Designing a minibinder for a LytTR-type domain protein

The surface this binder covers is mostly beta strand, with adjoining loops, and mixes hydrophobic and polar side chains. It belongs to our target, an HTH LytTR-type domain-containing protein from Lactobacillales. Every structure and binding outcome here is computed, not measured.

The target sequence: MVRCRFEMDPQFSVAEPEVIVRADSKNIDIQDLIAYTEQYQNQLSSAKILPVKTNDQLIMLKAEAIILADIQQSTLLIYTVDGIFATSETLVHFAKRVDNINFIQISKHAYINLDHLLSLSDSFSGNMTATLSQNMKTDVSRKYVKSLMQHLGIK

The starting binder, 68 residues long: VAEQVEEWLREKGLPELIEAFREIYASGEVEYAQVGGYMIMYNPKKRILNVADKDKGEFWQVRFEEKQ

Each candidate makes one or more changes to the parent sequence, meaning the best binder so far, and is compared with it.

Problem: Is there any binding penalty from p.Gln34Asn, p.Asn43Asp and p.Asn50His together?

Solution: Yes, a large one is predicted. In the parent sequence, Asn50 rests against target Gly83 and Ile84 and hydrogen-bonds to the Ile84 backbone, while binder Gln34 and Asn43 only graze target Lys137 and Asp82, respectively. The candidate cannot be placed reliably on the target. Histidine may crowd the interface, or the new aspartate may repel Asp82, but we cannot separate the effects.

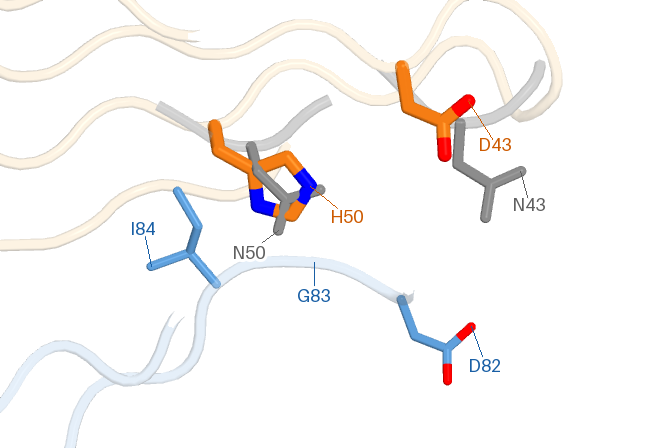
Changes p.Asn50His and p.Asn43Asp near target Asp82, Gly83 and Ile84, with old side chains gray, new ones orange and target residues blue. These views use one predicted model apiece and draw its polar contacts as dashes; the discussion ignores those that don't recur across predictions.

Problem: What is the expected binding outcome of p.Ile48Gln?

Solution: Probably improved binding. Ile48, on the binder's third strand, makes no lasting contact, whereas glutamine brushes target Asp82. An amide plausibly suits that acidic neighbour better than a hydrocarbon does, though so light a contact explains little. We carry Gln48 forward.

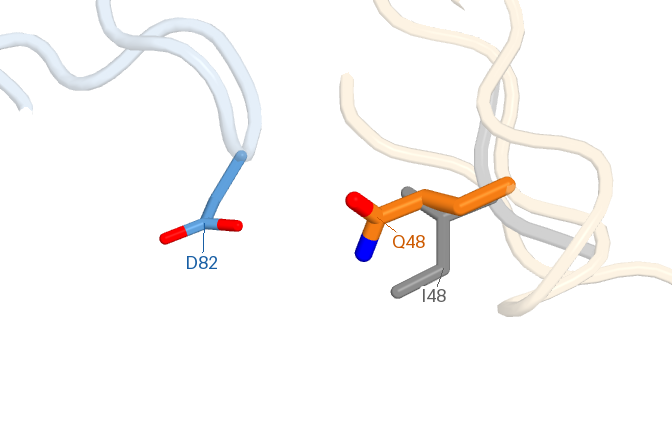
Change p.Ile48Gln beside target Asp82.

Problem: Evaluate p.Tyr32Asn: better binder, worse binder, or equivalent?

Solution: A far worse binder, by prediction. From the binder's first strand, Tyr32 nestles among target Tyr79, Ile84 and Met136, hydrogen-bonds to the backbone of Thr80 and Gly83, and pairs backbone to backbone with Gln134. With asparagine, no convincing complex emerges. It is presumably too short to fill that space or reach the same backbone groups.

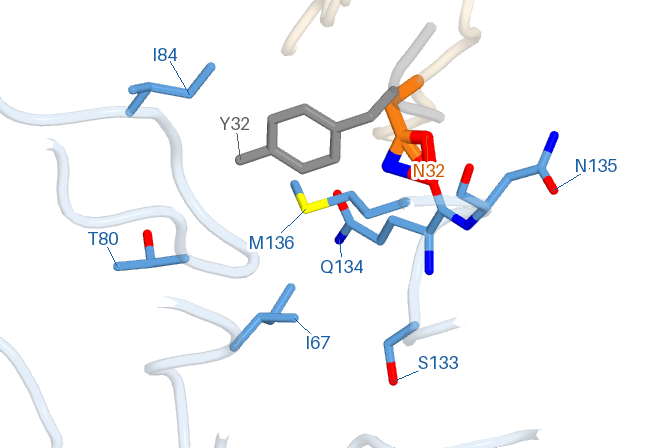
Change p.Tyr32Asn among target residues including Thr80, Ile84, Gln134 and Met136.

Problem: Predict the direction in which p.Ala33Val, p.Met39Gln and p.Asn50Thr shift affinity for the target.

Solution: Downward; affinity likely drops sharply. Binder Ala33 has no stable contact, but Met39, on the second strand, lies against target Tyr79 and Met136, and binder Asn50 bonds to the backbone of target Ile84. The candidate finds no dependable binding position. Putting polar glutamine against a hydrophobic patch may be costly, though the other changes could share the blame.

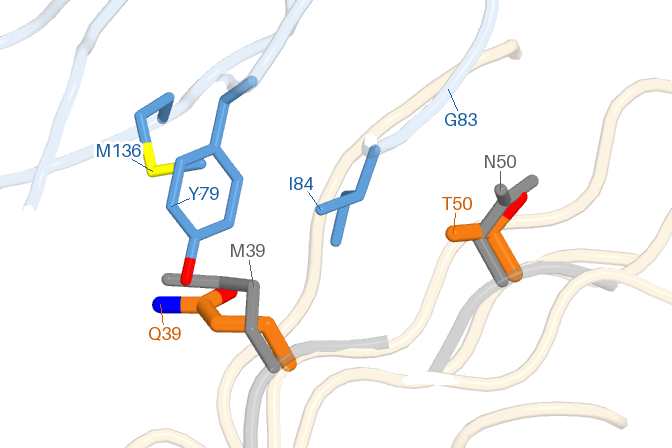
Changes p.Met39Gln and p.Asn50Thr with target Tyr79, Gly83, Ile84 and Met136.

Problem: Suppose we consider p.Tyr32Ala for the binder. Is it worth it?

Solution: Probably not; binding is predicted to fall steeply. Again the complex is too uncertain to interpret. A methyl group can replace neither the ring lying against target Tyr79, Ile84 and Met136 nor the hydroxyl reaching the target backbone. Small polar and small nonpolar replacements have now both fared badly.

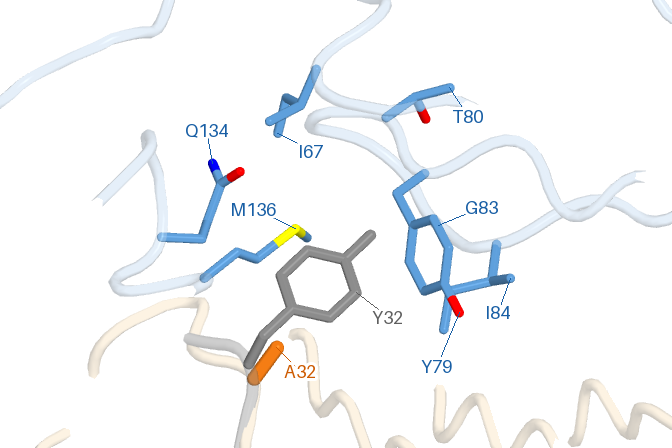
Change p.Tyr32Ala among target residues including Tyr79, Thr80, Gly83, Ile84 and Met136.

Problem: Should p.Val30Pro be considered a downgrade from the parent sequence?

Solution: No, it is a predicted upgrade. Valine and proline both lean on target Gln134 from a binder loop, so the contacts do not explain the gain. Proline restricts the backbone and may steady the approach to the strand bearing binder Tyr32. Pro30 joins the parent sequence.

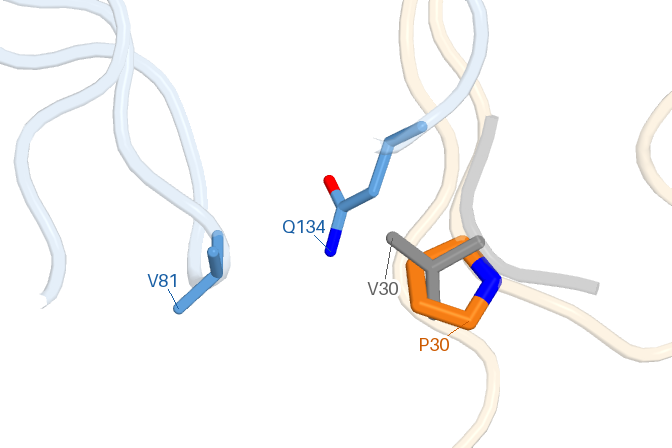
Change p.Val30Pro near target Val81 and Gln134.

Problem: Do p.Gln4Arg, p.Met41Gln and p.Phe59Val bring any binding penalty?

Solution: None; the prediction is a bonus. On the binder's second strand, Met41 sits against target Gly83, whereas Gln41 hydrogen-bonds to target Gln134. On the fourth strand, Phe59 meets target Ala86, whereas Val59 meets Ile84. Binder position 4, in a helix, makes no sustained contact either way. Elsewhere, binder Glu31 gains contact with target Gln134, and binder Asn43 loses a bond to the backbone of target Asp82. The new amide may suit this polar spot, but no change is tested alone. All three are kept.

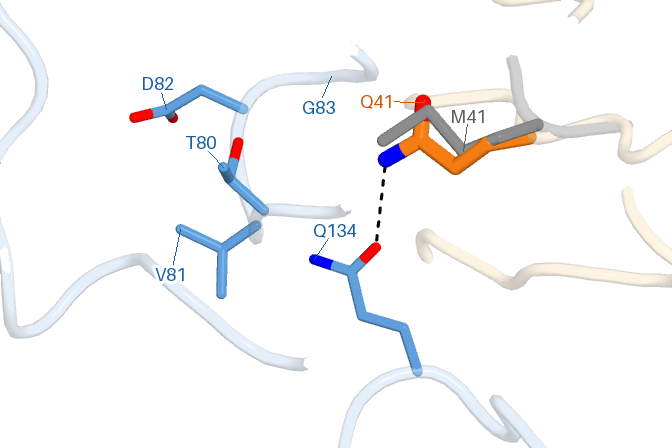
Change p.Met41Gln with target Thr80, Val81, Asp82, Gly83 and Gln134.

Problem: What binding outcome do we expect from p.Lys46His?

Solution: Probably unchanged binding. Lys46, in a binder loop, forms a salt bridge with target Asp82. Histidine gives that up, while binder Gln41 gains a hydrogen bond to the backbone of target Val81. The two may offset each other, or the bridge may be worth little. The parent sequence keeps lysine.

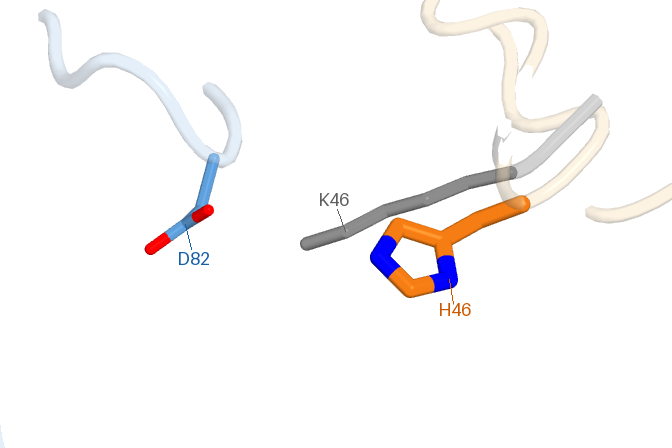
Change p.Lys46His beside target Asp82.

Problem: Evaluate p.Lys54Phe, p.Asp55Glu and p.Val59Leu together: better, worse, or equivalent?

Solution: A much worse binder, as modelled. In a binder loop, Lys54 lies along target Leu77, while phenylalanine only skims Gln72, Leu77 and Tyr79. Binder position 55 goes from grazing target Gln73 to bonding with it through its own backbone. Binder Leu59 extends valine's contact with target Ile84 to Phe85 and Ala86, but binder Ala52 loses hold of Ile84. The larger residues may shift how the sheet sits, so added contacts need not help.

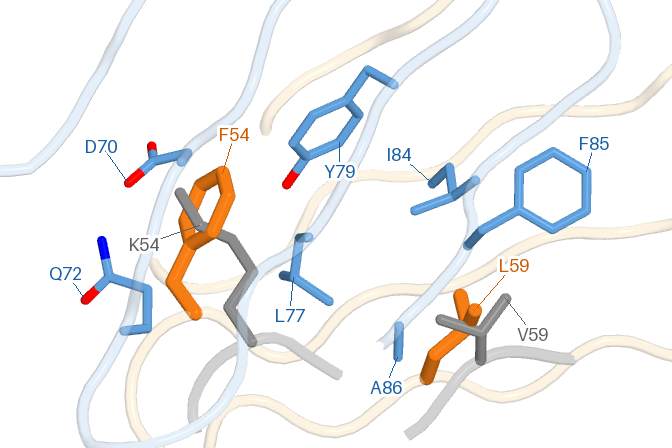
Changes p.Val59Leu and p.Lys54Phe with target residues including Leu77, Ile84, Phe85 and Ala86.

Problem: Predict which way p.Lys46Leu shifts affinity.

Solution: Neither way; affinity is likely about the same. Leucine also abandons the salt bridge to target Asp82 and finds no other partner. Together with the histidine result, this suggests the bridge adds little, as is common where water competes for charges. Lys46 stays.

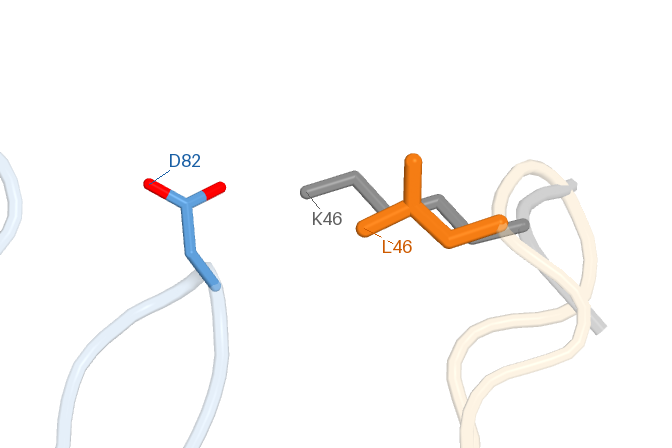
Change p.Lys46Leu beside target Asp82.

Problem: Are p.Asn43Val, p.Asn50Ser and p.Gly57Ala worth making?

Solution: Probably, yes; a gain in binding is predicted. Binder position 43 stays peripheral, now brushing target Asp82 as well as Val81. Binder Ser50 keeps asparagine's contact with target Ile84 but not Gly83. On the fourth strand, Ala57 settles against target Thr75, which glycine scarcely reaches. Binder Glu31 loosens from target Gln134, while binder Gln41 gains hydrogen bonds to the backbone of target Thr80, Val81 and Gly83. Perhaps its altered neighbours let that amide seat better. The credit belongs to the set, which we carry forward.

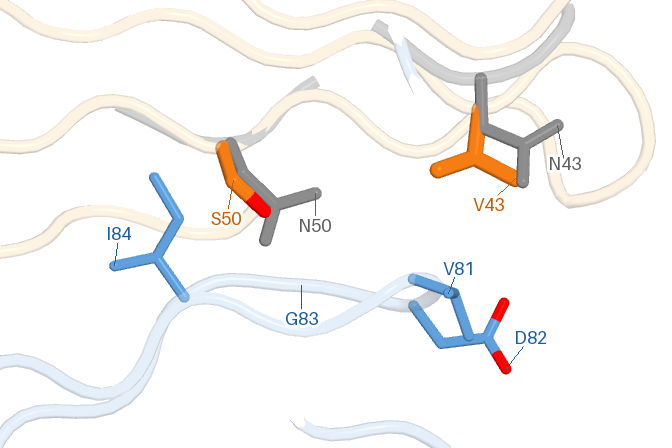
Changes p.Asn50Ser and p.Asn43Val with target Val81, Asp82, Gly83 and Ile84.

Problem: We would like to know whether p.Tyr32Leu, p.Val43Asn and p.Ala57His amount to a downgrade.

Solution: Yes, a large predicted downgrade. Binder Leu32 still meets target Ile84 and Met136 and keeps the backbone pairing with Gln134, but loses Tyr79 and the bonds to Thr80 and Gly83. Binder His57 spreads from target Thr75 to Gln72 and Gln73. Binder Asn43 remains marginal, and Gln41 loses its bond to target Val81. Given the earlier single changes, removing tyrosine is the likeliest cause.

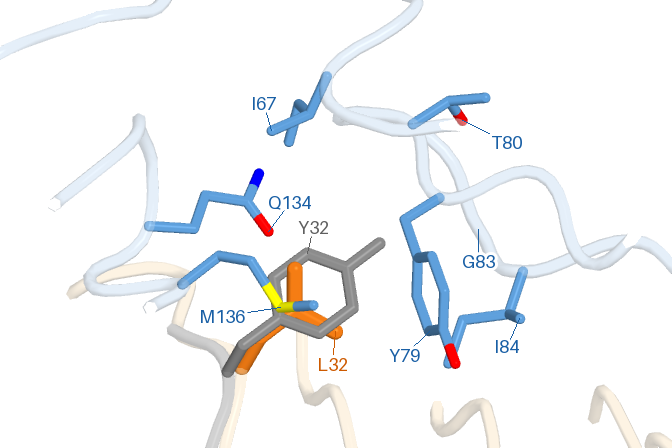
Change p.Tyr32Leu among target residues including Tyr79, Ile84, Gln134 and Met136.

Problem: Any binding penalty from p.Glu31Thr, p.Val43Tyr and p.Ala52Phe?

Solution: Yes, a heavy one is expected. Binder position 31 stays at the fringe near target Gln134, and binder Tyr43 presses on target Val81 and Asp82, which valine only skims. On the third strand, Ala52 fits against target Ile84, whereas phenylalanine reaches to Gln72 and Leu77 instead. Binder Gln41 also loses its bond to target Thr80. Either new ring may be too bulky for the close fit.

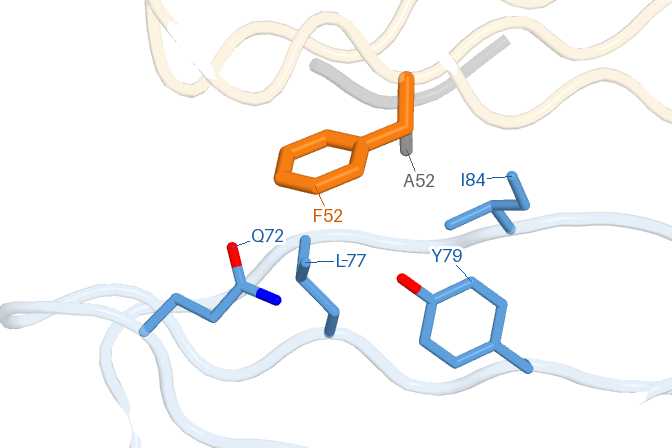
Change p.Ala52Phe with target Gln72, Leu77, Tyr79 and Ile84.

Problem: What is the expected outcome of p.Glu31Ala?

Solution: Binding is probably unchanged. At this position on the binder's first strand, glutamate and alanine alike make only glancing contact with target Gln134, so the charge appears dispensable. The parent sequence stands.

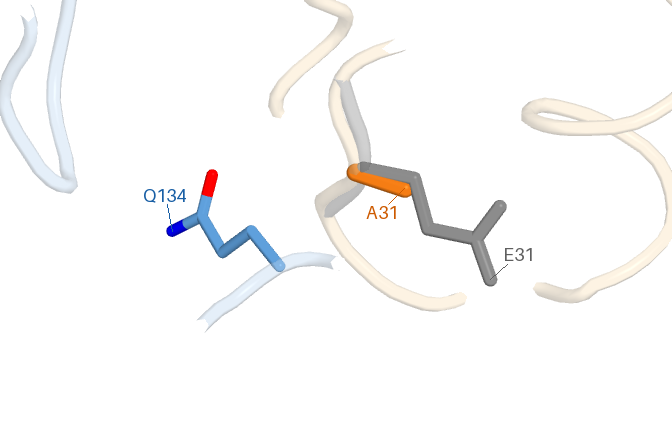
Change p.Glu31Ala beside target Gln134.

Problem: Evaluate p.Pro30Asn, p.Ser50Leu and p.Gln61Met: better binder, worse binder, or equivalent?

Solution: Far worse, according to the prediction. Binder Pro30 and Ser50 rest on target Gln134 and Ile84, respectively, and Gln61, on the binder's fourth strand, hydrogen-bonds to the Ile84 backbone. The candidate has no trustworthy bound arrangement. Methionine lacks the bonding amide, leucine may crowd the site, and losing proline may loosen the loop; any of these could contribute.

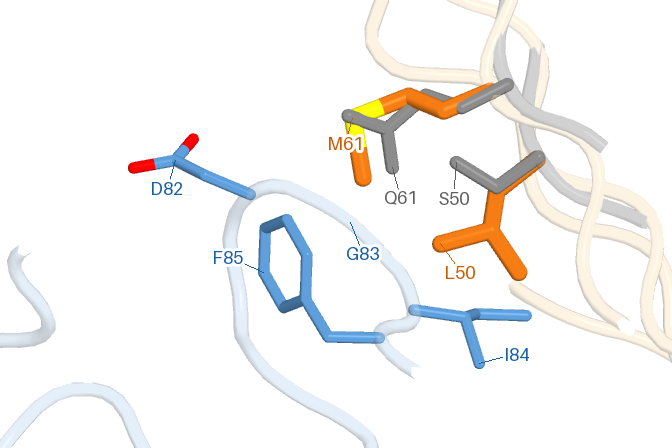
Changes p.Gln61Met and p.Ser50Leu, laid onto the parent sequence's pose, with target Asp82, Gly83, Ile84 and Phe85.

Problem: Predict the direction in which p.Gln41Ala, p.Val43Asn and p.Ala57Asn move affinity.

Solution: Downward, and likely a long way. Binder Gln41 bonds to target Gln134 and the backbone of Thr80, Val81 and Gly83, and alanine loses all of this. Binder Asn43 still grazes target Val81, binder Asn57 still meets target Thr75, and binder Gln61 gains contact with target Gly83. The missing amide at 41 is the leading suspect, though it is not isolated.

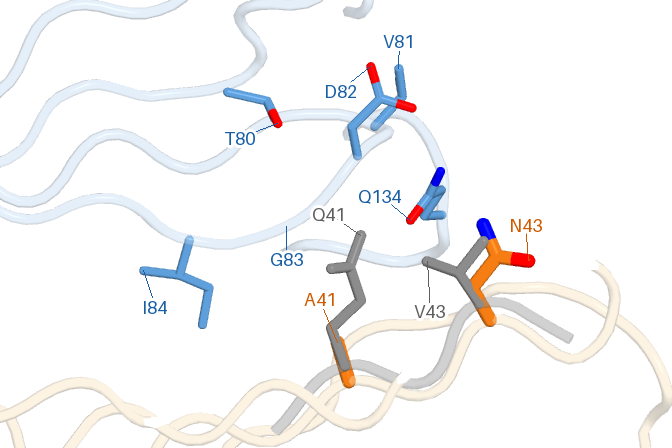
Changes p.Gln41Ala and p.Val43Asn with target residues including Thr80, Val81, Gly83 and Gln134.

Problem: Consider p.Pro30Thr, p.Ala57Lys and p.Glu66Pro. Are they worth it?

Solution: Probably not; binding is predicted to fall. Binder Thr30 keeps the contact with target Gln134, and loop position 66 has no regular partner before or after. Binder Lys57 keeps target Thr75, adds Gln72 and hydrogen-bonds to Gln73. Binder Lys46 gains packing against target Asp82, and binder Gln48 switches its bond from that residue's backbone to its side chain. Meanwhile, binder Gln61 loses its bond to target Ile84. That loss, or a looser loop without Pro30, may outweigh the additions.

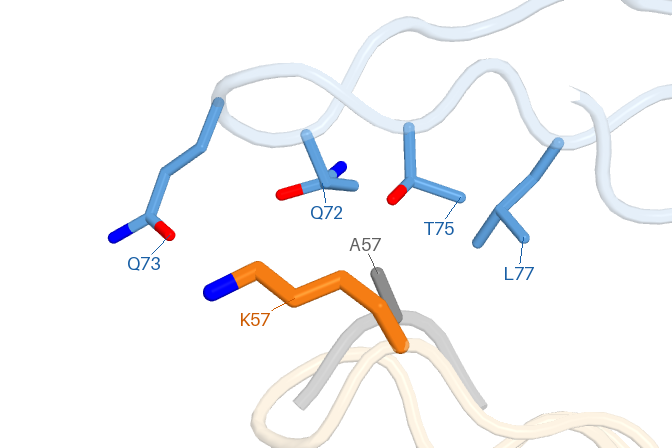
Change p.Ala57Lys with target Gln72, Gln73, Thr75 and Leu77.

The best design overall carries p.Gln4Arg, p.Val30Pro, p.Met41Gln, p.Asn43Val, p.Ile48Gln, p.Asn50Ser, p.Gly57Ala and p.Phe59Val. It is predicted to bind far better than the starting binder, and its interface is modelled with confidence.

Its sequence: VAERVEEWLREKGLPELIEAFREIYASGEPEYAQVGGYMIQYVPKKRQLSVADKDKAEVWQVRFEEKQ

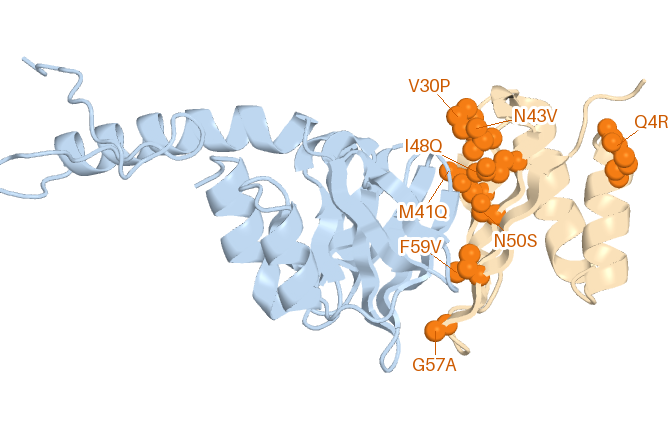
The whole final complex, with the target pale blue, the binder pale orange and side chains that differ from the start as orange spheres.

What, then, does this target want? The predictions favor a binder that covers target Tyr79, Ile84 and Met136 while hydrogen-bonding to the backbone from Thr80 to Ile84. Binder Tyr32 does both, with its ring and hydroxyl, and no replacement tried succeeds. Around it, the favored binder has hydrophobic Met39, glutamines at 41, 48 and 61 to reach the target backbone, proline at 30, and compact side chains at 50, 52, 57 and 59. Of these preferences, only those at 30, 32 and 48 rest on single changes; the others are inferred from combinations. The binder's charges at 31 and 46 appear optional.

The predictions argue against removing the binder's Tyr32 and, less directly, against stripping the amides from 41 and 61, making 39 polar, or adding bulk where its compact residues meet target Ile84 and Thr75.